# Fitting a nanobody to a RelE/ParE family toxin

A protein surface that mixes charged and nonpolar side chains poses a double problem: a binder must cover the greasy parts without stranding polar groups away from water. Here the surface belonged to a type II toxin-antitoxin system RelE/ParE family toxin from Endomicrobium trichonymphae, and the binder was a 126-residue nanobody. All structures and binding outcomes were computed, and none was tested by experiment.

Target: MRIFKTKRFGKLARKASITDTALKEAAGQVENFTDLGGDVYKLRFARDGEGKSGGYRFILFFRQGDKLILKYLFSKSNRANIKDDELKEFKDDAKTMLSLTNEQIEVQKKLCYLKELL

Starting nanobody: QVQLQESGGGLVQAGGSLRLSCAASERTYGVLAYGWFRQGPGKEREFAAAIDLLSDSTYYADSVKGRFTISRDNDKNTVYLQMNSLKPDDTAVYYCAAAVRRINEDTLGPRDFDYWGQGTQVTVSS

This is the structural model for those sequences.
């Protein structure tokens, strides 16, 4: 399974000090994904071993056996959840991004809009 | 939906230079090529330059070859057209275009591009 982060997700993850290694580990735990419909999922990140670490939530696009795209993250201290109109936009994006051909993906990587987690 | 916005047009004397910019929206997920087209007064829209994003191959109309250079910035979603040694015949509205398929020397017509900007005027005085 190929795992990617968008440029925006990468900036947010750096500000939250979340490493690519931690992202790959979390993305491998499909049993922890909450299905939001339309191939959009929410994932809780940060566990009790970090003291008062704020809970993060990832928004990701996923098709089993194909690809996973880390799209957005937020801290629960900043917002409780995404809005219905934001979810509609995420579903539209998931349809487009999960349907990209291999050539289109390589262009997105070349343009630095996607980064593959290897 | 891909949105394209041109800038950098204006009035320039013959022999001068201009650089056009085309900013593309972040929703360019499917784009595989960019191009520049131009339309002079009373003329049809014609190909000027293009780049295939996978190979970085560039293509130019014979009328601009050696004077115009298409390029892009990896850190910005921006495509450029550097226009040197400008002539009055280069006077036109210049359009940025994007395609969701690969291009080659046989696929450089207006019908081969899927999305278009609004255009920017370039006027070259003698």
């Amino acid at each position: 399974m190929r795992i990617f982060k968008t440029k925006r997700f990468g900036k947010l993850a750096r500000k939250a000090s979340i490493t690519d290694t931690a992202l790959k580990e979390a993305a491998g735990q499909v049993e922890n994904f909450t299905d939001l419909g339309g191939d959009v999922y929410k994932l809780r990140f940060a566990r009790d071993g970090e003291g008062k670490s704020g809970g993060y939530r990832f928004i990701l696009f996923f098709r089993q056996g194909d690809k996973l795209i880390l799209k957005y993250l937020f801290s629960k201290s900043n917002r409780a959840n995404i809005k219905d109109d934001e979810l509609k936009e995420f579903k539209d994006d998931a349809k487009t991004m999960l349907s990209l051909t291999n050539e289109q993906i390589e262009v997105q990587k070349k343009l630095c809009y996607l980064k593959e987690l290897l | 939906q891909v949105q394209l916005q041109e800038s950098g047009g204006g009035l320039v004397q013959a022999g001068g230079s201009l650089r056009l910019s085309c900013a593309a929206s972040e929703r360019t997920y499917g784009v595989l090529a960019y191009g520049w087209f131009r339309q002079g007064p009373g003329k049809e829209r014609e190909f000027a330059a293009a780049i295939d994003l996978l190979s970085d191959s560039t293509y130019y109309a014979d009328s601009v070859k050696g004077r115009f250079t298409i390029s892009r910035d990896n850190d910005k979603n921006t495509v450029y057209l550097q226009m040197n040694s400008l002539k009055p015949d280069d006077t036109a509205v210049y359009y940025c275009a994007a395609a969701v398929r690969r291009i080659n020397e046989d696929t450089l017509g207006p019908r081969d591009f899927d999305y278009w900007g609004q255009g920017t005027q370039v006027t070259v005085s003698s």

Residues are numbered sequentially, without an antibody numbering scheme. Each mutant was built from, and compared with, the best design so far, called the baseline. Replacements were always in the nanobody, mostly in the loops CDR1 and CDR2, with some in CDR3.

## The loops on the helical face

The first mutant combined Tyr29 to Trp, Gly30 to Gln and Val100 to Met. In CDR1, Tyr29 had hydrogen-bonded to target Lys71 and Gln108 and lain against Thr96, Met97 and Leu100, while Gly30 made a backbone hydrogen bond to Gln104. CDR3's Val100 only grazed Gln104. The replacements greatly strengthened predicted binding, and this became the baseline. Trp29 gave up the Lys71 bond but added packing against Gln108, Tyr113 and Leu114, and Gln30 settled against Thr96 and Gln104. Met100 remained peripheral. Greater burial probably helped, although no single replacement could be credited.

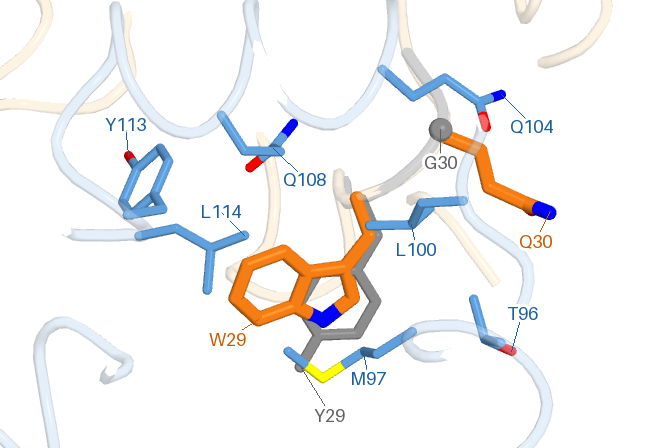
Tyr29 to Trp and Gly30 to Gln near target Met97, Leu100, Gln104 and Tyr113, with old side chains gray, new ones orange and target residues blue. The close-ups each come from a single predicted structure, whose polar contacts are dashed; the discussion ignores those that don't recur across predictions.

In CDR2, Leu54 to Ile and Asp56 to Asn altered a residue resting on target Glu106 and Val107 and another paired with Lys110. The modelled grip loosened sharply, and no reliable complex emerged. Lost charge or branching near the backbone could have been responsible.

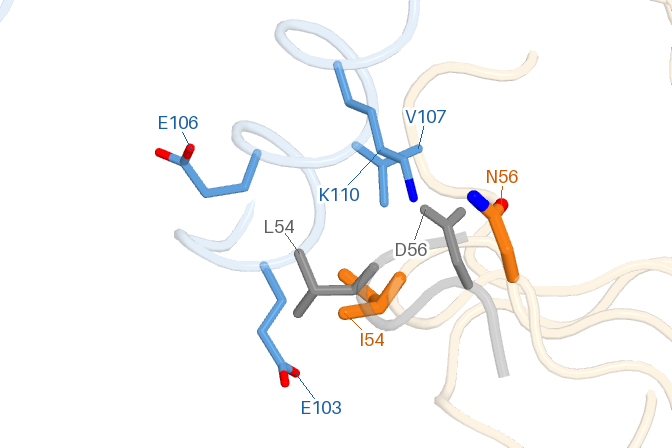
Leu54 to Ile and Asp56 to Asn beside target Glu106, Val107 and Lys110.

Arg27 to Lys changed the CDR1 partner in a salt bridge with target Asp93. This improved predicted binding and was carried forward. Lysine made the same bridge, so the contacts did not explain the gain.

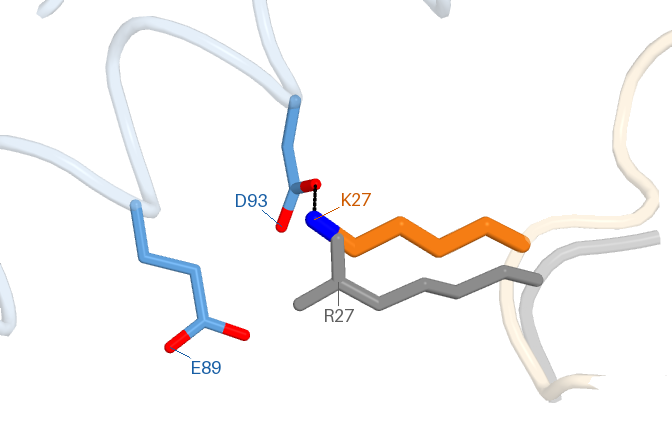
Arg27 to Lys near target Glu89 and Asp93.

Leu32 to Val and Arg102 to Ser shortened a CDR1 side chain lying on target Gln104 and Val107 and removed a CDR3 salt bridge to Glu103. The computed hold was about the same, and the baseline stood. Val32 kept both contacts, while Ser102 and Met100 made backbone hydrogen bonds to Glu103 and Gln104 respectively, perhaps compensating for the bridge.

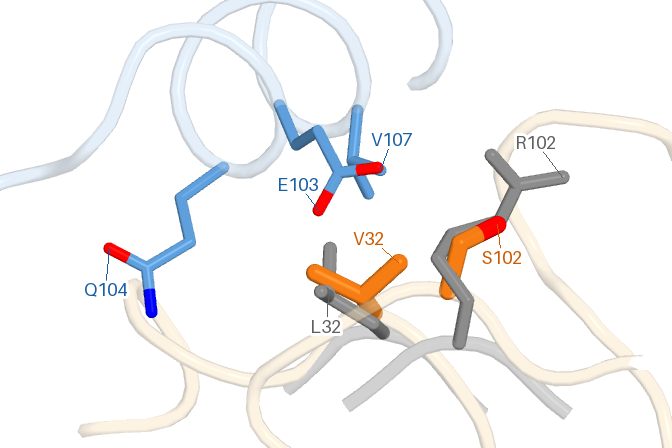
Leu32 to Val and Arg102 to Ser by target Glu103, Gln104 and Val107.

## Contacts from Asp93 to Leu111

Val31 to Ile, Leu53 to Trp and Ser55 to Ile enlarged three side chains. Leu53 had covered target Val107 and made a backbone hydrogen bond to Lys110; the other two scarcely met the target. Together they greatly weakened predicted binding. Trp53 reached Leu111 but lost the hydrogen bond, suggesting that extra bulk displaced the loop.

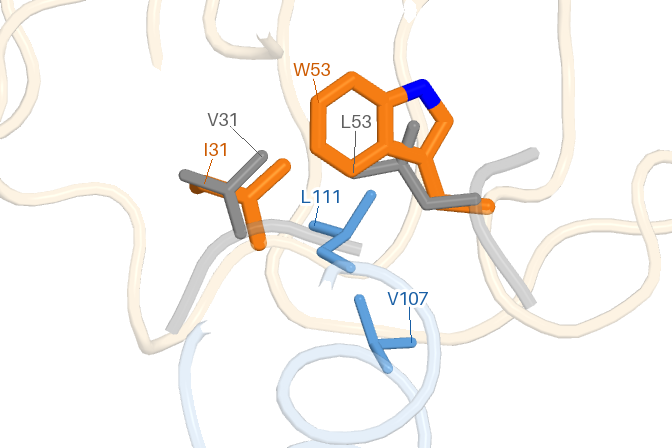
Leu53 to Trp and Val31 to Ile near target Val107 and Leu111.

Lys27 to Arg, Trp29 to Tyr and Gln30 to Leu reworked the CDR1 stretch running from target Asp93 to Leu114. The mutant's modelled grip was far looser. Arg27 bonded to Thr96 instead of Asp93, Tyr29 missed Tyr113 and Leu114, and Leu30 no longer packed against Gln104. The nanobody's Thr28 also lost its bond to Gln108, so the whole loop seemed less well seated.

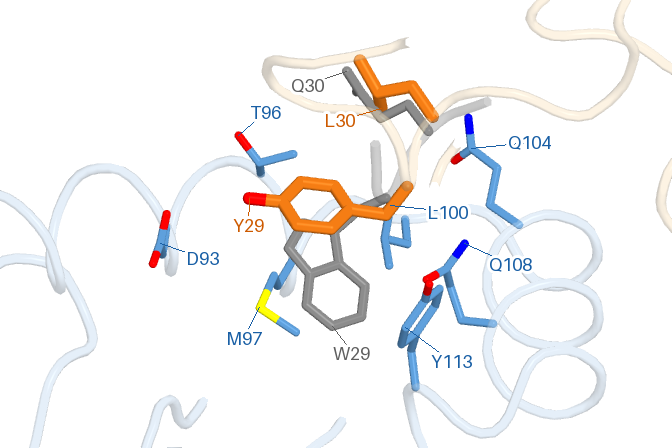
Trp29 to Tyr and Gln30 to Leu among target Asp93, Thr96, Met97, Gln104 and Tyr113.

Leu53 to Gln and Ser55 to Gly changed the leucine over target Val107 and a serine brushing Lys110. Relative to the baseline, predicted binding fell steeply. Gln53 touched Val107 and Leu111, but the backbone hydrogen bonds from nanobody residues 28, 53 and 54 disappeared. A polar amide on a greasy patch, or glycine's flexibility, may have unsettled the fit.

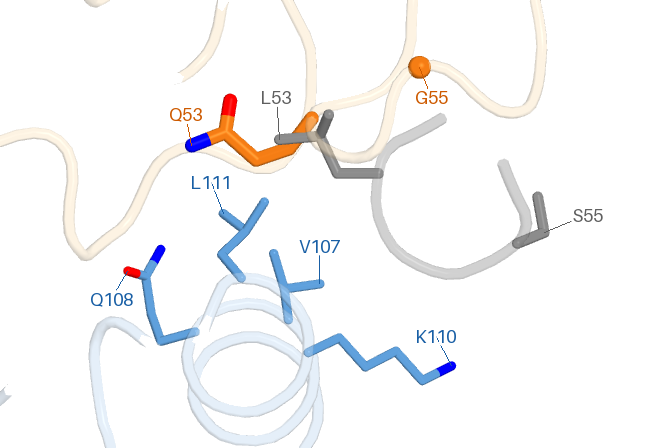
Leu53 to Gln and Ser55 to Gly near target Val107, Lys110 and Leu111.

Arg102 to Asn, made alone, neutralized the partner of target Glu103. The computed hold was looser. Asn102 offered a hydrogen bond in place of the salt bridge, and framework Asn74 lost its bond to target Tyr113. The charge probably helped, though the earlier serine mutant, which also lost that Asn74 bond, suggested it was not indispensable.

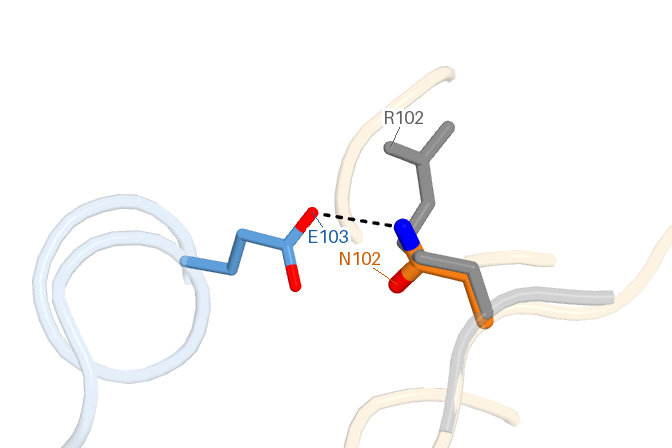
Arg102 to Asn opposite target Glu103.

Lys27 to Arg and Leu53 to Asp altered the contacts with target Asp93 and Val107. The pair weakened predicted binding severely. Arg27 found no stable partner, while Asp53 kept leucine's contacts but placed a carboxylate against nonpolar Val107, where shedding water would likely be costly.

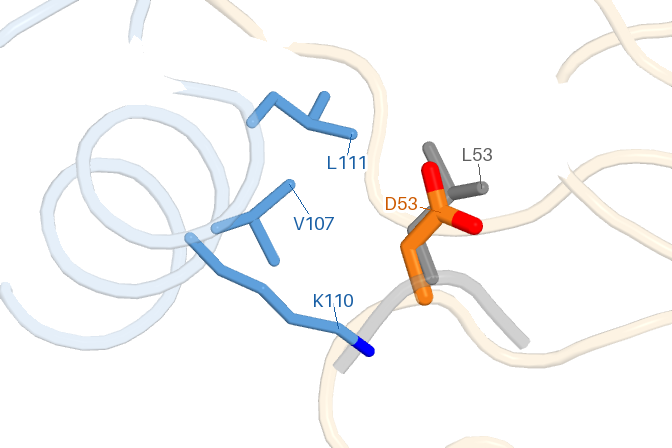
Leu53 to Asp near target Val107, Lys110 and Leu111.

## Around Gln104 and the Met97 patch

Leu32 to Met and Met100 to Thr changed one residue packed against target Gln104 and Val107 and another just skimming Gln104. The modelled grip tightened, and both replacements entered the baseline. Met32 extended to Glu103, whereas Thr100 stayed marginal. Methionine's flexible reach was a plausible cause, though it was not tested alone.

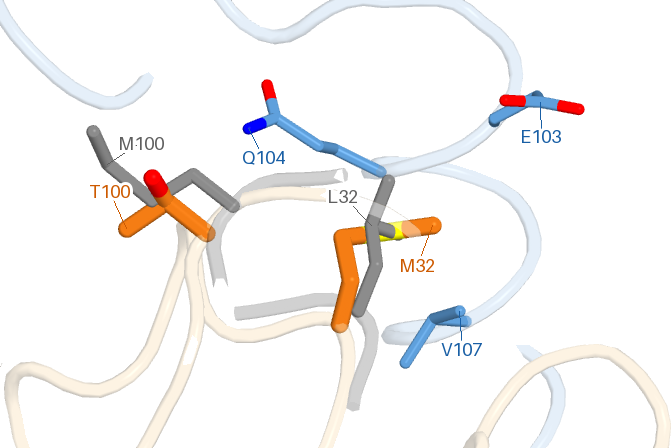
Leu32 to Met and Met100 to Thr near target Glu103, Gln104 and Val107.

The next mutant carried Trp29 to Leu, Ser55 to Tyr and Arg102 to Tyr. Trp29 had spanned target Met97, Leu100, Gln108, Tyr113 and Leu114, Ser55 had brushed Lys110, and Arg102 had paired with Glu103. Predicted binding dropped drastically, leaving no dependable pose. Leucine may have been too small for the patch, but either tyrosine could have contributed.

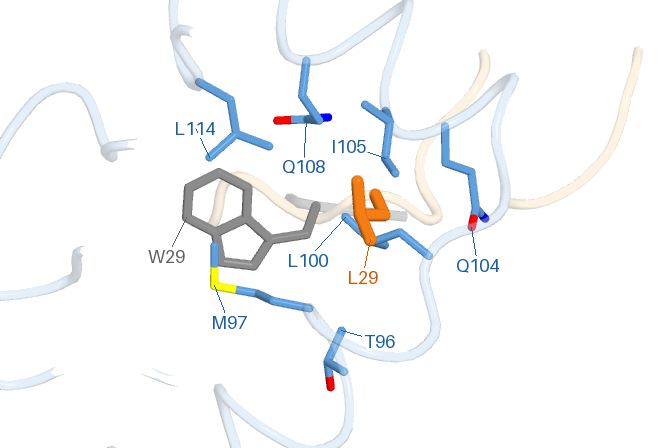
Trp29 to Leu, laid onto the baseline's pose, near target Met97, Leu100, Gln108 and Leu114.

Trp29 to Met and Arg102 to Asn exchanged the same ring and the Glu103 salt bridge. The computed hold was far looser, with no convincing placement. Asn102 alone had cost less in an earlier baseline, which implicated the loss of the broad, rigid indole.

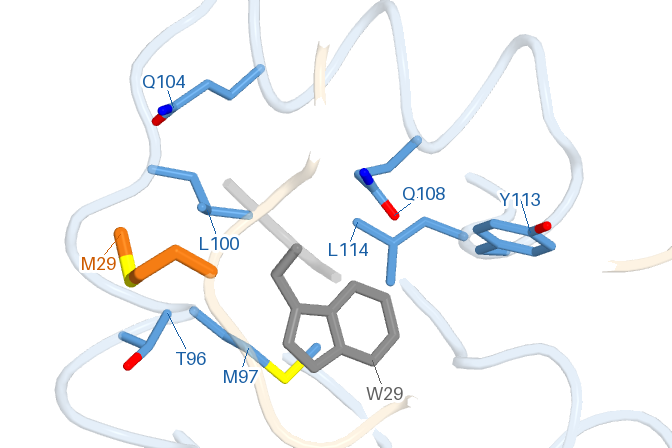
Trp29 to Met, laid onto the baseline's pose, near target Met97, Leu100, Tyr113 and Leu114.

Lys27 to Arg and Gln30 to Gly restored two starting residues, opposite target Asp93 and the Thr96 and Gln104 pair. They greatly weakened predicted binding. The salt bridge and the backbone bond to Gln104 survived, but glycine packed against nothing. Since arginine versus lysine had made a smaller difference earlier, the glutamine side chain probably mattered.

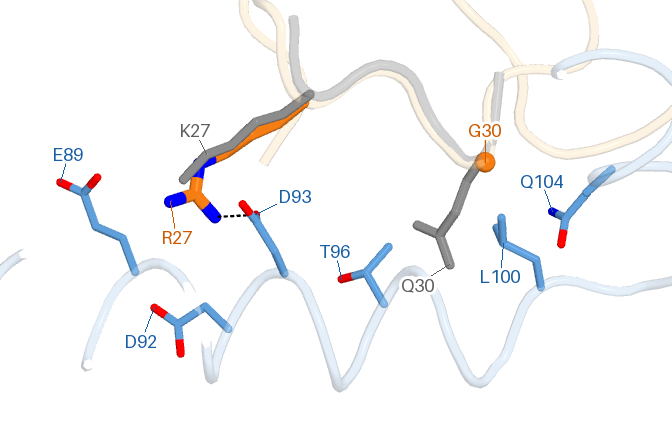
Gln30 to Gly and Lys27 to Arg near target Asp93, Thr96 and Gln104.

Thr28 to Asn, Trp29 to Ile and Met32 to Tyr affected a backbone bond to target Gln108, the Met97 patch and the packing on Glu103, Gln104 and Val107. The modelled grip slackened greatly, and the complex could not be placed with confidence. A small residue at 29 was again suspect, though not isolated.

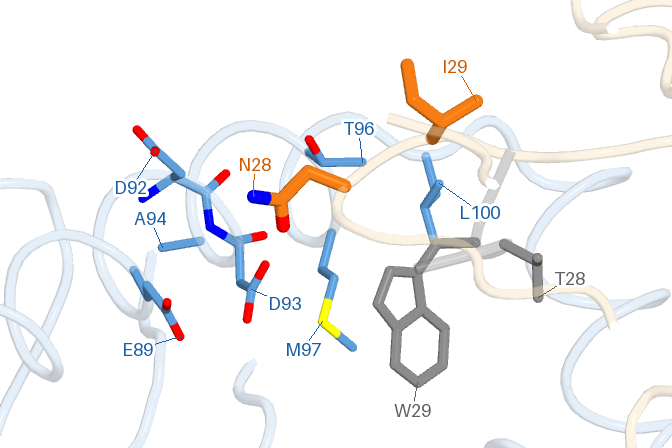
Trp29 to Ile and Thr28 to Asn, laid onto the baseline's pose, near target Asp93, Thr96, Met97 and Leu100.

## From Thr96 to Lys110

Trp29 to Leu, Val31 to Thr and Leu53 to Tyr changed the ring on target Met97, a slight contact with Val107 and Gln108, and the leucine over Val107. Predicted binding was much reduced, and no trustworthy pose remained. Shrinking one nonpolar contact while enlarging another probably spoiled the match in shape.

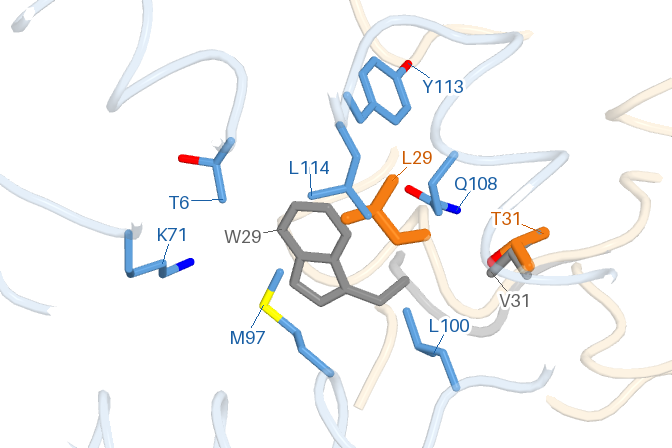
Trp29 to Leu and Val31 to Thr, laid onto the baseline's pose, near target Met97, Leu100, Gln108 and Tyr113.

Gln30 to Trp, by itself, replaced the side chain lying against target Thr96 and Gln104. The computed hold was much looser. Trp30 kept Thr96 and the backbone bond but stopped packing on Gln104. Framework Asn74 and Asp75 also lost their links to target Tyr113 and Lys7, suggesting that the ring shifted the whole nanobody.

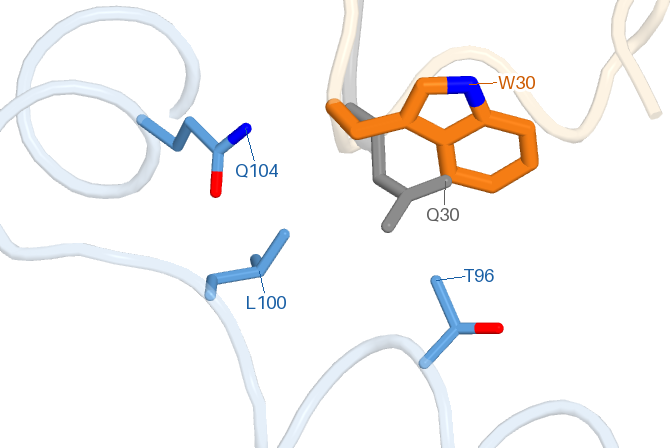
Gln30 to Trp near target Thr96, Leu100 and Gln104.

Trp29 to Tyr, Met32 to Arg and Leu54 to Asn replaced the ring on the Met97 patch and two residues covering target Glu103 and Val107. These greatly weakened predicted binding and gave no credible complex. Polar groups around Val107 may have compounded the loss of ring area.

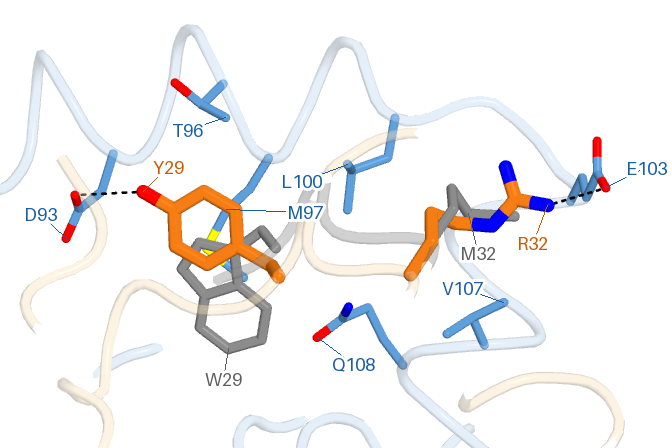
Trp29 to Tyr and Met32 to Arg, laid onto the baseline's pose, near target Met97, Leu100, Glu103 and Val107.

Thr28 to Glu and Leu53 to Val changed residues with backbone bonds to target Gln108 and Lys110, respectively. The modelled grip loosened greatly. Val53 kept its contacts and added Leu111, but Glu28 hardly reached Gln108, and its neighbors Lys27 and Gln30 lost their bonds to Asp93 and Gln104. The damage appeared to center on CDR1.

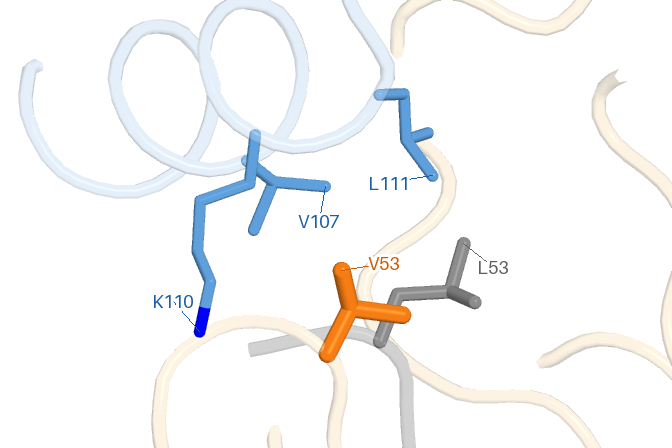
Leu53 to Val near target Val107, Lys110 and Leu111.

## The assembled interface

The best design carried Arg27 to Lys, Tyr29 to Trp, Gly30 to Gln, Leu32 to Met and Val100 to Thr. Its interface was modelled with confidence, and its predicted binding far exceeded that of the start.

Final nanobody: QVQLQESGGGLVQAGGSLRLSCAASEKTWQVMAYGWFRQGPGKEREFAAAIDLLSDSTYYADSVKGRFTISRDNDKNTVYLQMNSLKPDDTAVYYCAAATRRINEDTLGPRDFDYWGQGTQVTVSS

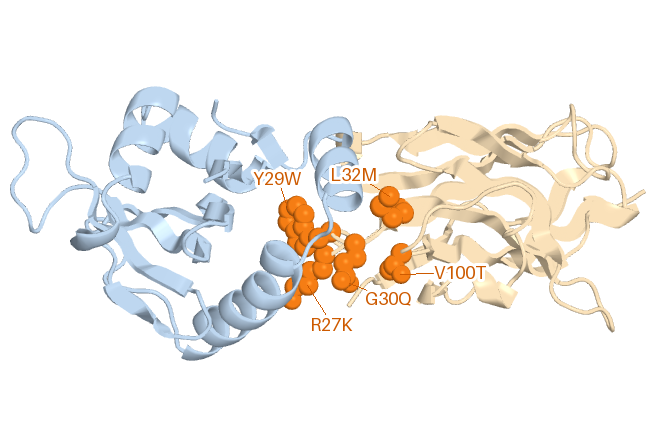
The final complex, with the target pale blue, the nanobody pale orange and side chains differing from the start as orange spheres.

The predictions favored a broad aromatic at nanobody position 29, where tryptophan covered target Met97, Leu100, Tyr113 and Leu114, and glutamine at 30 against Thr96 and Gln104. Around target Val107 they favored aliphatic side chains: methionine at 32 and leucines at 53 and 54. Complementary charges ringed this core, with nanobody Lys27, Asp56 and Arg102 facing target Asp93, Lys110 and Glu103.

The models argued against smaller residues at 29, tryptophan at 30, and replacements that disturbed the backbone bonds to target Gln104, Gln108 and Lys110. Aromatic, polar and shorter residues at 53 also fared poorly, although each came with other replacements, so that preference was less certain.